Biochemist: The target is a dienelactone hydrolase domain-containing protein: MEEFQVDGGKMTAYLAAPERGEGPGVLVLHTWWGLTDFFKSFCDRLAGEGFVVLAPDLYHGATTATIEQAKRLRSKVDRSQVRKEIIAAADALRSHPYVRGDRFATVGFSLGAYWALWLVESRPSDIAAVVLFYGKRAGDYSGTQARFLGHFAERDEFESLPAVRKVEKQMQTAGKQVTFHIYPDTGHWFFEADRSEAYHPTAAQLAWERTVAFLHDHLGS

The starting minibinder is: GVSFKNKKLAKKLADEILLIFYDYVEQLLTDIQFEEKFEKIEKENGIEIGISTENLTIKFSDGEVRFTRKEMERIYKKAKKRRDQ

This is the structural model for those sequences.
């Protein structure tokens, strides 16, 4: 965990780097569960693929496993402070000694996917690739050259497929290179192995493979 | 400082913002619905909304207007009464 200053106080982030020490940067934005061990392990897996990965702790050490507690924790976190902390984490990643290249990727899960899309709208020149797990946001992405990959659940109680397809269409109409995959027989959180009732190992493995290939194709030299 | 026009606008917007916030706290909105509603207000009015259970801050180009927890609760109670009519 690395510590750094941001307007409004201190924050921490999980850093994972490849064994060789350097590579393209990836910013990982966690769910409303907080920065759990699952997301730290996800960062370690990406580092194993050659990326320098930073995941800001947007809930300042708090984690939860229940929807009720997740909403309570989130309601205590100021949304304008979340924005400041995401920007600070992106700046820390871009300037990190291990990071190579001028642009980084962002990967977001559920609410973190919403924030990843907010970030690419806010910093359109800084981001080469965006990966979304079961979360979306309507916005103006005309200012970025980023490419978009999405992984969505077929039976998602939080994100309707028509709404997801509407965002995909809007991006395509705006000239963005976007691919959204729908995973059969999956629900929200299907990628998260620590959520045993939702986890779908076959879909998660495919989404992982697609994500790694996408990041290599669009972050490299 | 914040202009009289923007102070007046902040008071007007606080009713709508707090109805949205407490609908989320009462679990009537999803996380994405919550964020989308606030982003809409922000874009329509050229503002930034900071909110938690402790305070509401409405930030304009010329400064910010803050509402304490007690002010938020009082404003919400009146706004909800009008809505529930």
């Amino acid at each position: 965990m690395e510590e750094f200053q941001v307007d409004g106080g201190k924050m921490t982030a999980y850093l994972a780097a490849p064994e060789r020490g350097e590579g393209p940067g990836v910013l990982v934005l966690h769910t409303w569960w907080g920065l759990t061990d699952f997301f730290k392990s996800f960062c370690d897996r990406l580092a194993g693929e050659g990326f320098v990965v930073l995941a800001p702790d947007l809930y300042h050490g708090a984690t939860t496993a229940t929807i009720e507690q997740a909403k309570r924790l989130r309601s205590k976190v100021d949304r304008s402070q979340v924005r400041k902390e995401i920007i600070a984490a992106a700046d820390a990643l871009r300037s990190h000694p291990y990071v190579r290249g001028d642009r980084f990727a962002t990967v977001g899960f559920s609410l973190g996917a919403y924030w990843a899309l907010w970030l690419v709208e806010s910093r359109p020149s800084d981001i080469a690739a965006v990966v979304l797990f079961y979360g979306k946001r309507a916005g103006d992405y005309s200012g970025t050259q980023a490419r978009f990959l999405g992984h969505f659940a077929e039976r998602d109680e939080f994100e309707s497929l028509p709404a997801v397809r509407k965002v995909e269409k809007q991006m395509q109409t705006a000239g963005k290179q976007v691919t959204f995959h729908i995973y059969p027989d999956t629900g929200h959180w299907f990628f998260e192995a620590d959520r045993s009732e939702a986890y779908h190992p076959t879909a998660a493995q495919l989404a992982w493979e697609r994500t790694v290939a996408f990041l290599h194709d669009h972050l490299g030299s | 400082g914040v202009s009289f026009k923007n102070k007046k606008l902040a008071k007007k917007l606080a009713d709508e913002i707090l109805l949205i916030f407490y609908d989320y706290v009462e679990q009537l909105l999803t996380d994405i619905q919550f964020e989308e509603k606030f982003e809409k207000i922000e874009k329509e009015n050229g503002i930034e909304i900071g909110i938690s259970t402790e305070n509401l801050t409405i930030k304009f180009s010329d400064g910010e207007v803050r509402f304490t927890r007690k002010e938020m609760e009082r404003i919400y109670k009146k706004a909800k009464k009008r809505r529930d009519q």

Structural biologist: All structures and binding effects here are computed, not measured, and may be mistaken.

Biochemist: Is the binder's I49Q variant worse at binding than the starting design?

Structural biologist: Yes, it is predicted to be far worse. I49 hydrogen-bonds to target R79 through its backbone, which glutamine could also do, yet the variant cannot be placed reliably. Perhaps isoleucine helps hold this strand in shape.

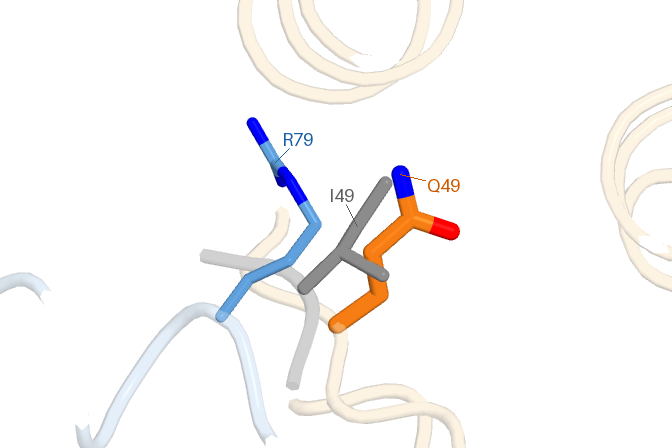
I49Q beside target R79, with the old side chain gray, the new one orange and target residues blue. Here and below, any dashes link polar atoms that lie close in one sampled model; the discussion ignores those that don't recur across predictions.

Biochemist: Say what F38D does to the interaction.

Structural biologist: It greatly loosens the predicted interaction. F38, in the binder's second helix, lies against target R79, while the variant has no dependable binding mode. Aspartate could attract arginine, but apparently cannot replace the ring's broad packing surface.

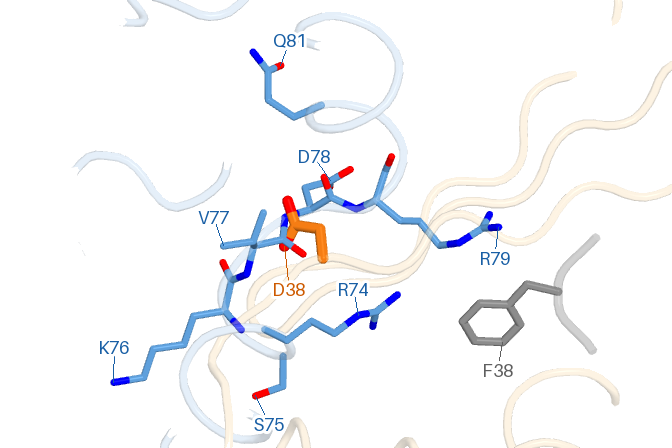
F38D overlaid on the earlier design's pose, near target R74, D78 and R79.

Biochemist: True or false: K43A+E48A makes a weaker binder.

Structural biologist: True, predicted binding weakens. Binder K43 loses its salt bridge to target E121, which may outweigh relief from repulsion by target R137. Position 48 only grazes the target before and after, but neither swap is isolated.

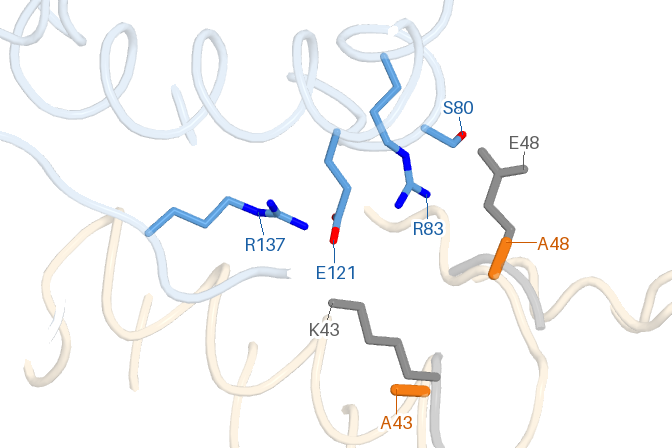
K43A+E48A with target S80, R83, E121 and R137.

Biochemist: Does D31I bind worse than the current lead, still the starting design?

Structural biologist: No, they are predicted to be comparable. Isoleucine keeps this second-helix position against target W32 and L111 and adds packing with R74, without evident benefit. The swap is not kept.

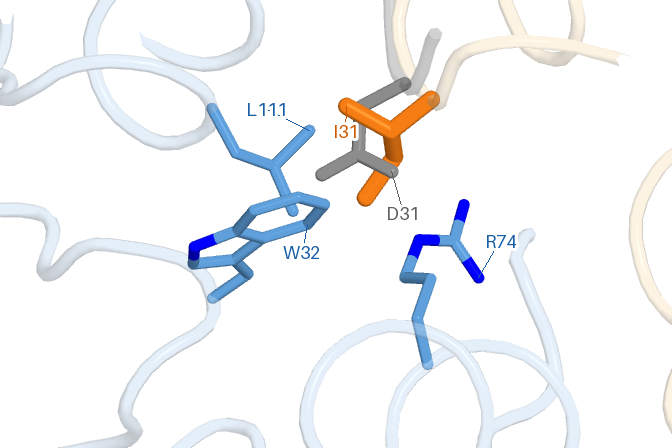
D31I with target W32, R74 and L111.

Biochemist: What does D31I+I49Y do to the interaction?

Structural biologist: It loosens it sharply in the prediction, leaving no trustworthy placement. Since D31I alone is neutral, suspicion falls on I49Y. Both glutamine and tyrosine may fit poorly where the strand has a branched aliphatic residue.

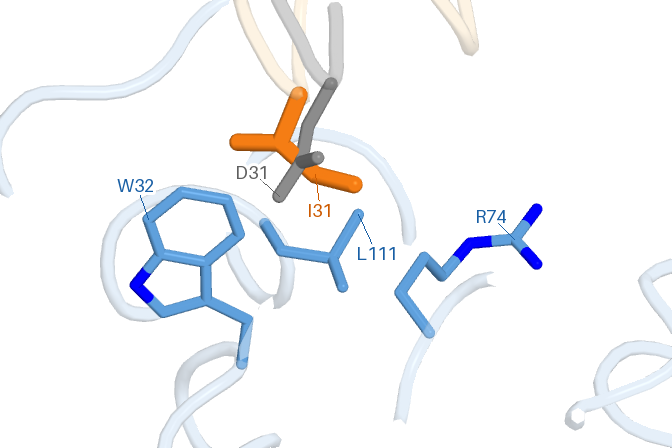
D31I, one swap of this pair, with target W32, R74 and L111.

Biochemist: True or false: E36L+E39D+K43M weakens binding.

Structural biologist: True, predicted binding is far weaker. Originally, E36 pairs with target K136, E39 with target R137 and Y114, and K43 with target E121. No reliable complex emerges afterward. Removing two charges and shortening another side chain plausibly dismantles this network, though the blame cannot be divided.

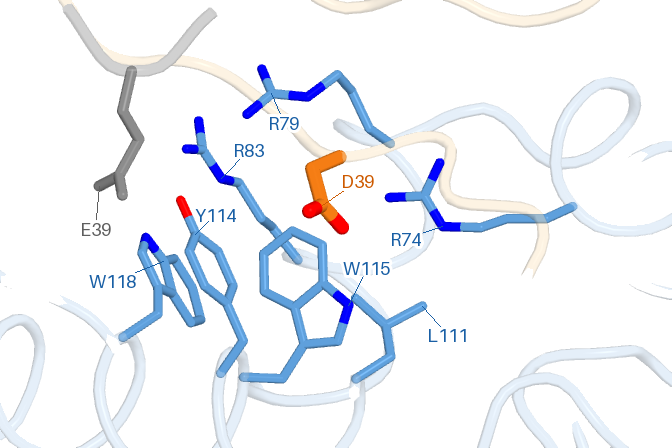
E39D overlaid on the earlier design's pose, near target R79, Y114 and W115.

Biochemist: Is E35Y+S52V worse at binding than the current lead?

Structural biologist: Yes, it is modelled as worse. Tyrosine still rests against target Y114 and W115 but gives up E35's salt bridges to target R74 and R79. Valine keeps serine's contacts with target K76 and D78. Lost charge is a plausible cause, though the swaps come together.

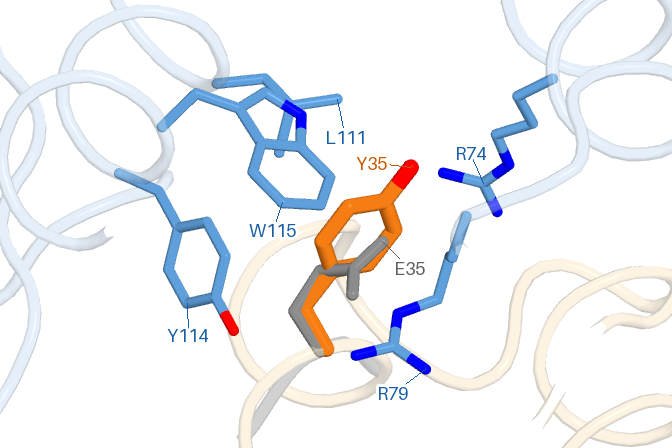
E35Y with target R74, R79, L111, Y114 and W115.

Biochemist: Say what Y24D does to the interaction.

Structural biologist: It tightens the predicted interaction. Tyrosine in the first helix leans on target K71 and S75, whereas aspartate forms a salt bridge with target R74. An acid seems to suit this basic patch, and the variant becomes the current lead.

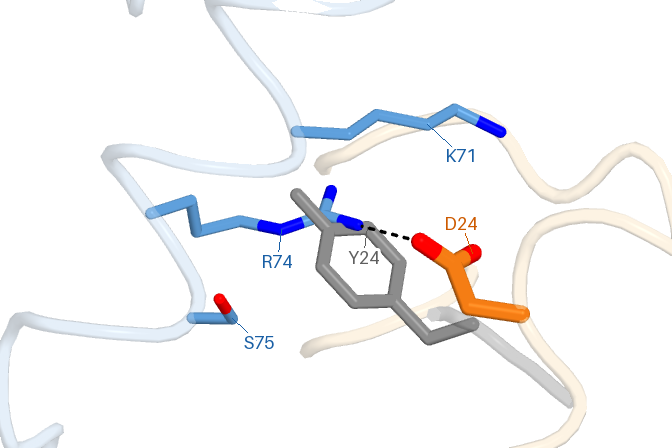
Y24D with target K71, R74 and S75.

Biochemist: True or false: adding E35K+S52Y makes a weaker binder.

Structural biologist: True, it is computed to be much weaker, with no credible docked structure. Lysine puts a positive charge where E35 pairs with target R79, and tyrosine may crowd target K76 and D78, which serine touches. Either could hurt.

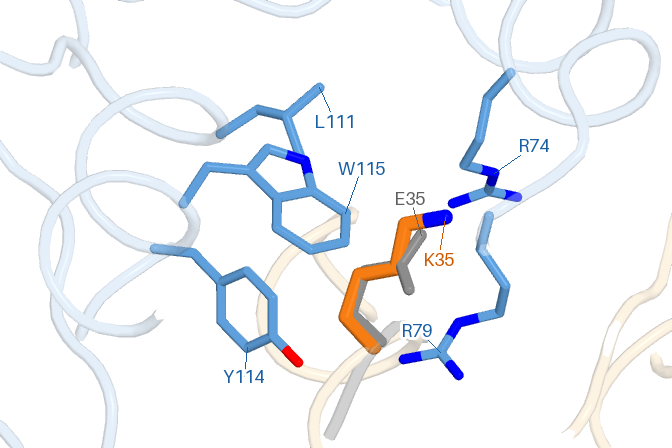
E35K with target R74, R79, Y114 and W115.

Biochemist: Is the D31A+F34S variant worse than the current lead?

Structural biologist: No, its predicted binding is better, and both swaps carry forward. Alanine keeps the contacts with target W32, R74 and L111, while serine largely gives up the ring's contact with R74. Binder I32 now reaches L111. Smaller side chains may let the helix settle better, but neither swap earns separate credit.

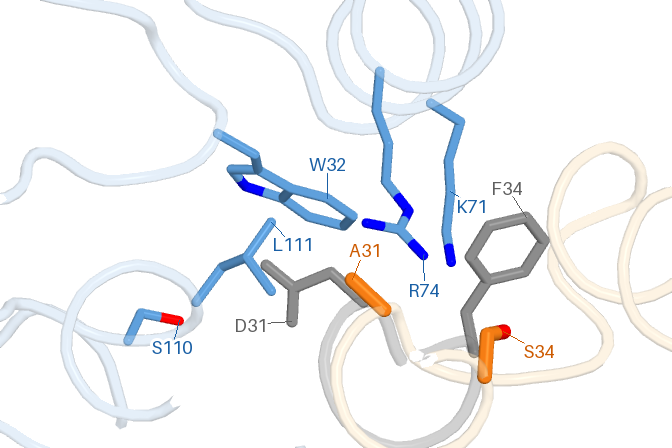
D31A+F34S with target W32, R74 and L111.

Biochemist: How does D24F+N55A affect the interaction?

Structural biologist: It loosens the modelled interaction severely, leaving the binder's position uncertain. D24 now forms salt bridges with target K71 and R74, which phenylalanine cannot do. N55, on the second strand, merely brushes target D78, though this trial cannot separate the two effects.

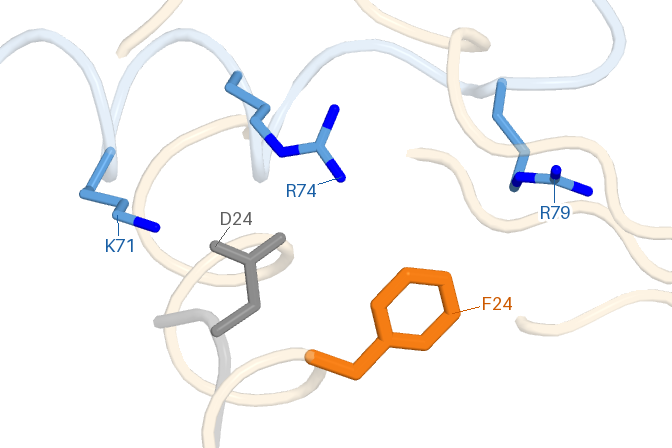
D24F overlaid on the earlier design's pose, near target K71, R74 and R79.

Biochemist: True or false: D24F alone weakens binding.

Structural biologist: True, though the predicted loss is smaller. The ring contacts target W32, K71, R74 and S75, but the salt bridges disappear. Aspartate thus outperforms both aromatics here, suggesting that charge matters more than packing.

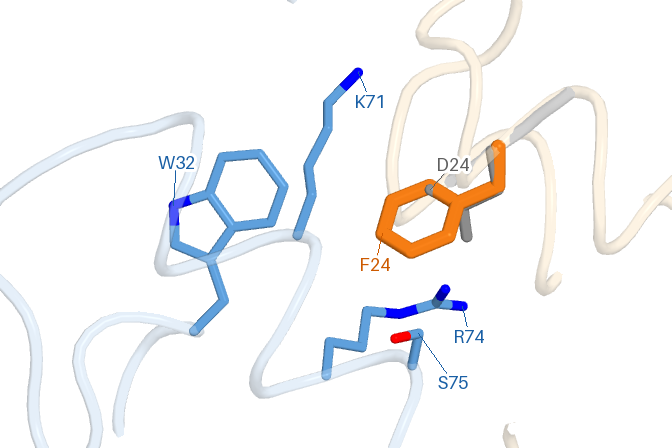
D24F with target W32, K71, R74 and S75.

Biochemist: Does Q27G+S52A+N55A bind worse than the current lead?

Structural biologist: No, it is expected to bind better and becomes the current lead. Glycine in the loop nearly loses contact with target K71, A52 stays against target K76 and D78, and A55 makes no lasting contact. Binder D24 and L29 also lose their bonds to K71, while binder E48 gains packing against target S80. These contacts do not readily explain the improvement.

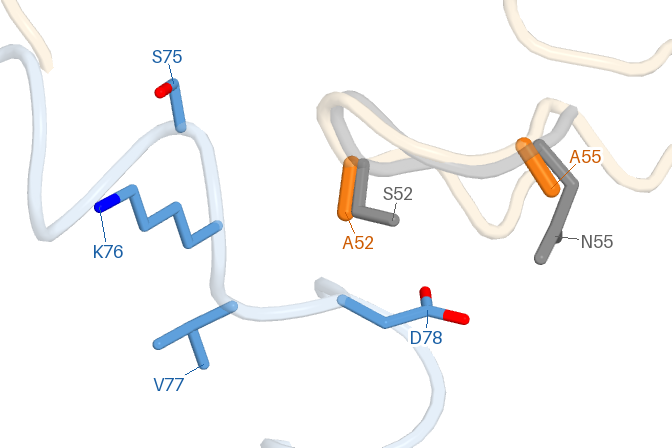
S52A+N55A with target S75, K76, V77 and D78.

Biochemist: Say what F21Y does to the interaction.

Structural biologist: Nothing notable; the predicted interaction holds. This first-helix ring still sits against target S75, and the new hydroxyl bonds to that residue's backbone, perhaps only repaying the cost of shedding water. F21 stays.

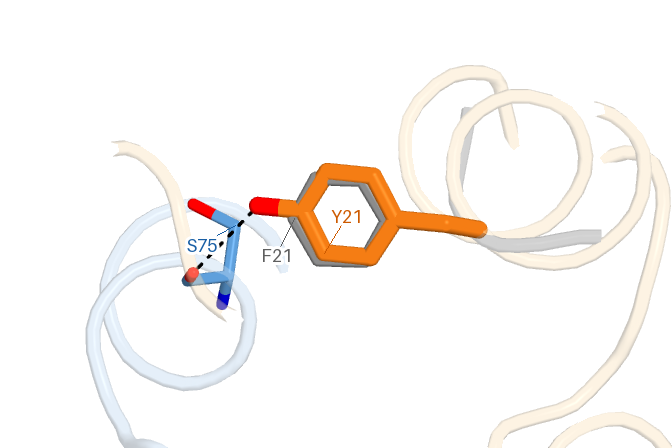
F21Y with target S75.

Biochemist: True or false: A31Q+I51Y+A52T makes a weaker binder.

Structural biologist: True, far weaker by prediction. Q31 keeps alanine's contacts and adds a hydrogen bond to target S110, Y51 still meets target D78 and R79, and T52 still touches target K76 and D78. The contacts leave the loss unexplained, though all three side chains grow, so strain is possible.

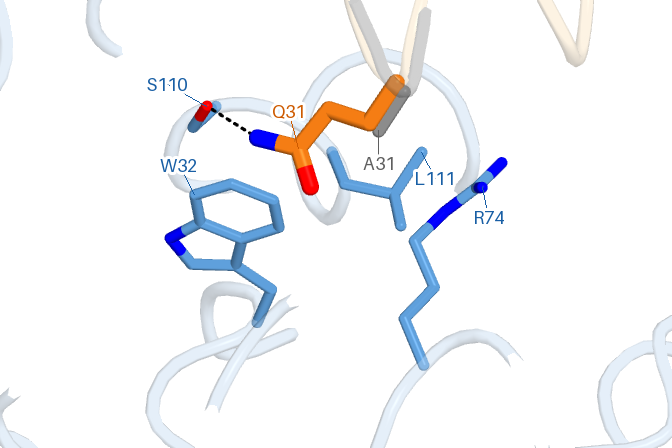
A31Q with target W32, R74, S110 and L111.

Biochemist: Which design is best overall?

Structural biologist: The one carrying Y24D+Q27G+D31A+F34S+S52A+N55A. It has a confidently modelled interface and is predicted to bind far better than the start: GVSFKNKKLAKKLADEILLIFYDDVEGLLTAIQSEEKFEKIEKENGIEIGIATEALTIKFSDGEVRFTRKEMERIYKKAKKRRDQ

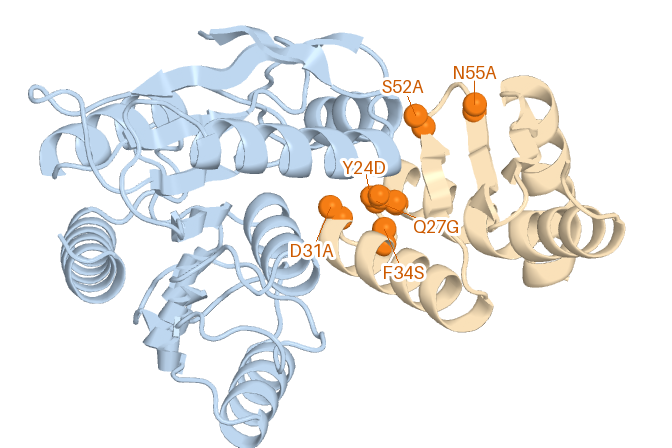
The whole final complex, with the target pale blue, the binder pale orange and side chains that differ from the start as orange spheres.

Biochemist: What does this target want from a binder?

Structural biologist: The predictions favor acids facing its basic residues: binder D24 at target R74, E35 at R74 and R79, E36 at K136, E39 at R137, and E42 at R79 and R83. Binder K43 supplies the opposite charge for target E121.

They also favor well-sized nonpolar side chains: binder A31 against target W32 and L111, I32 against L111 and Y114, and F38 against R79. Either phenylalanine or tyrosine serves at binder position 21. Binder I49, I51 and T53 provide backbone hydrogen bonds, and small residues at 27, 34, 52 and 55 do well in the combinations tried.

The predictions argue against aromatics at binder position 24, aspartate at 38, and glutamine or tyrosine at 49. Less certainly, because those swaps come in groups, they discourage removing or reversing the charges at 35, 36 and 43, or enlarging 31, 51 and 52 together.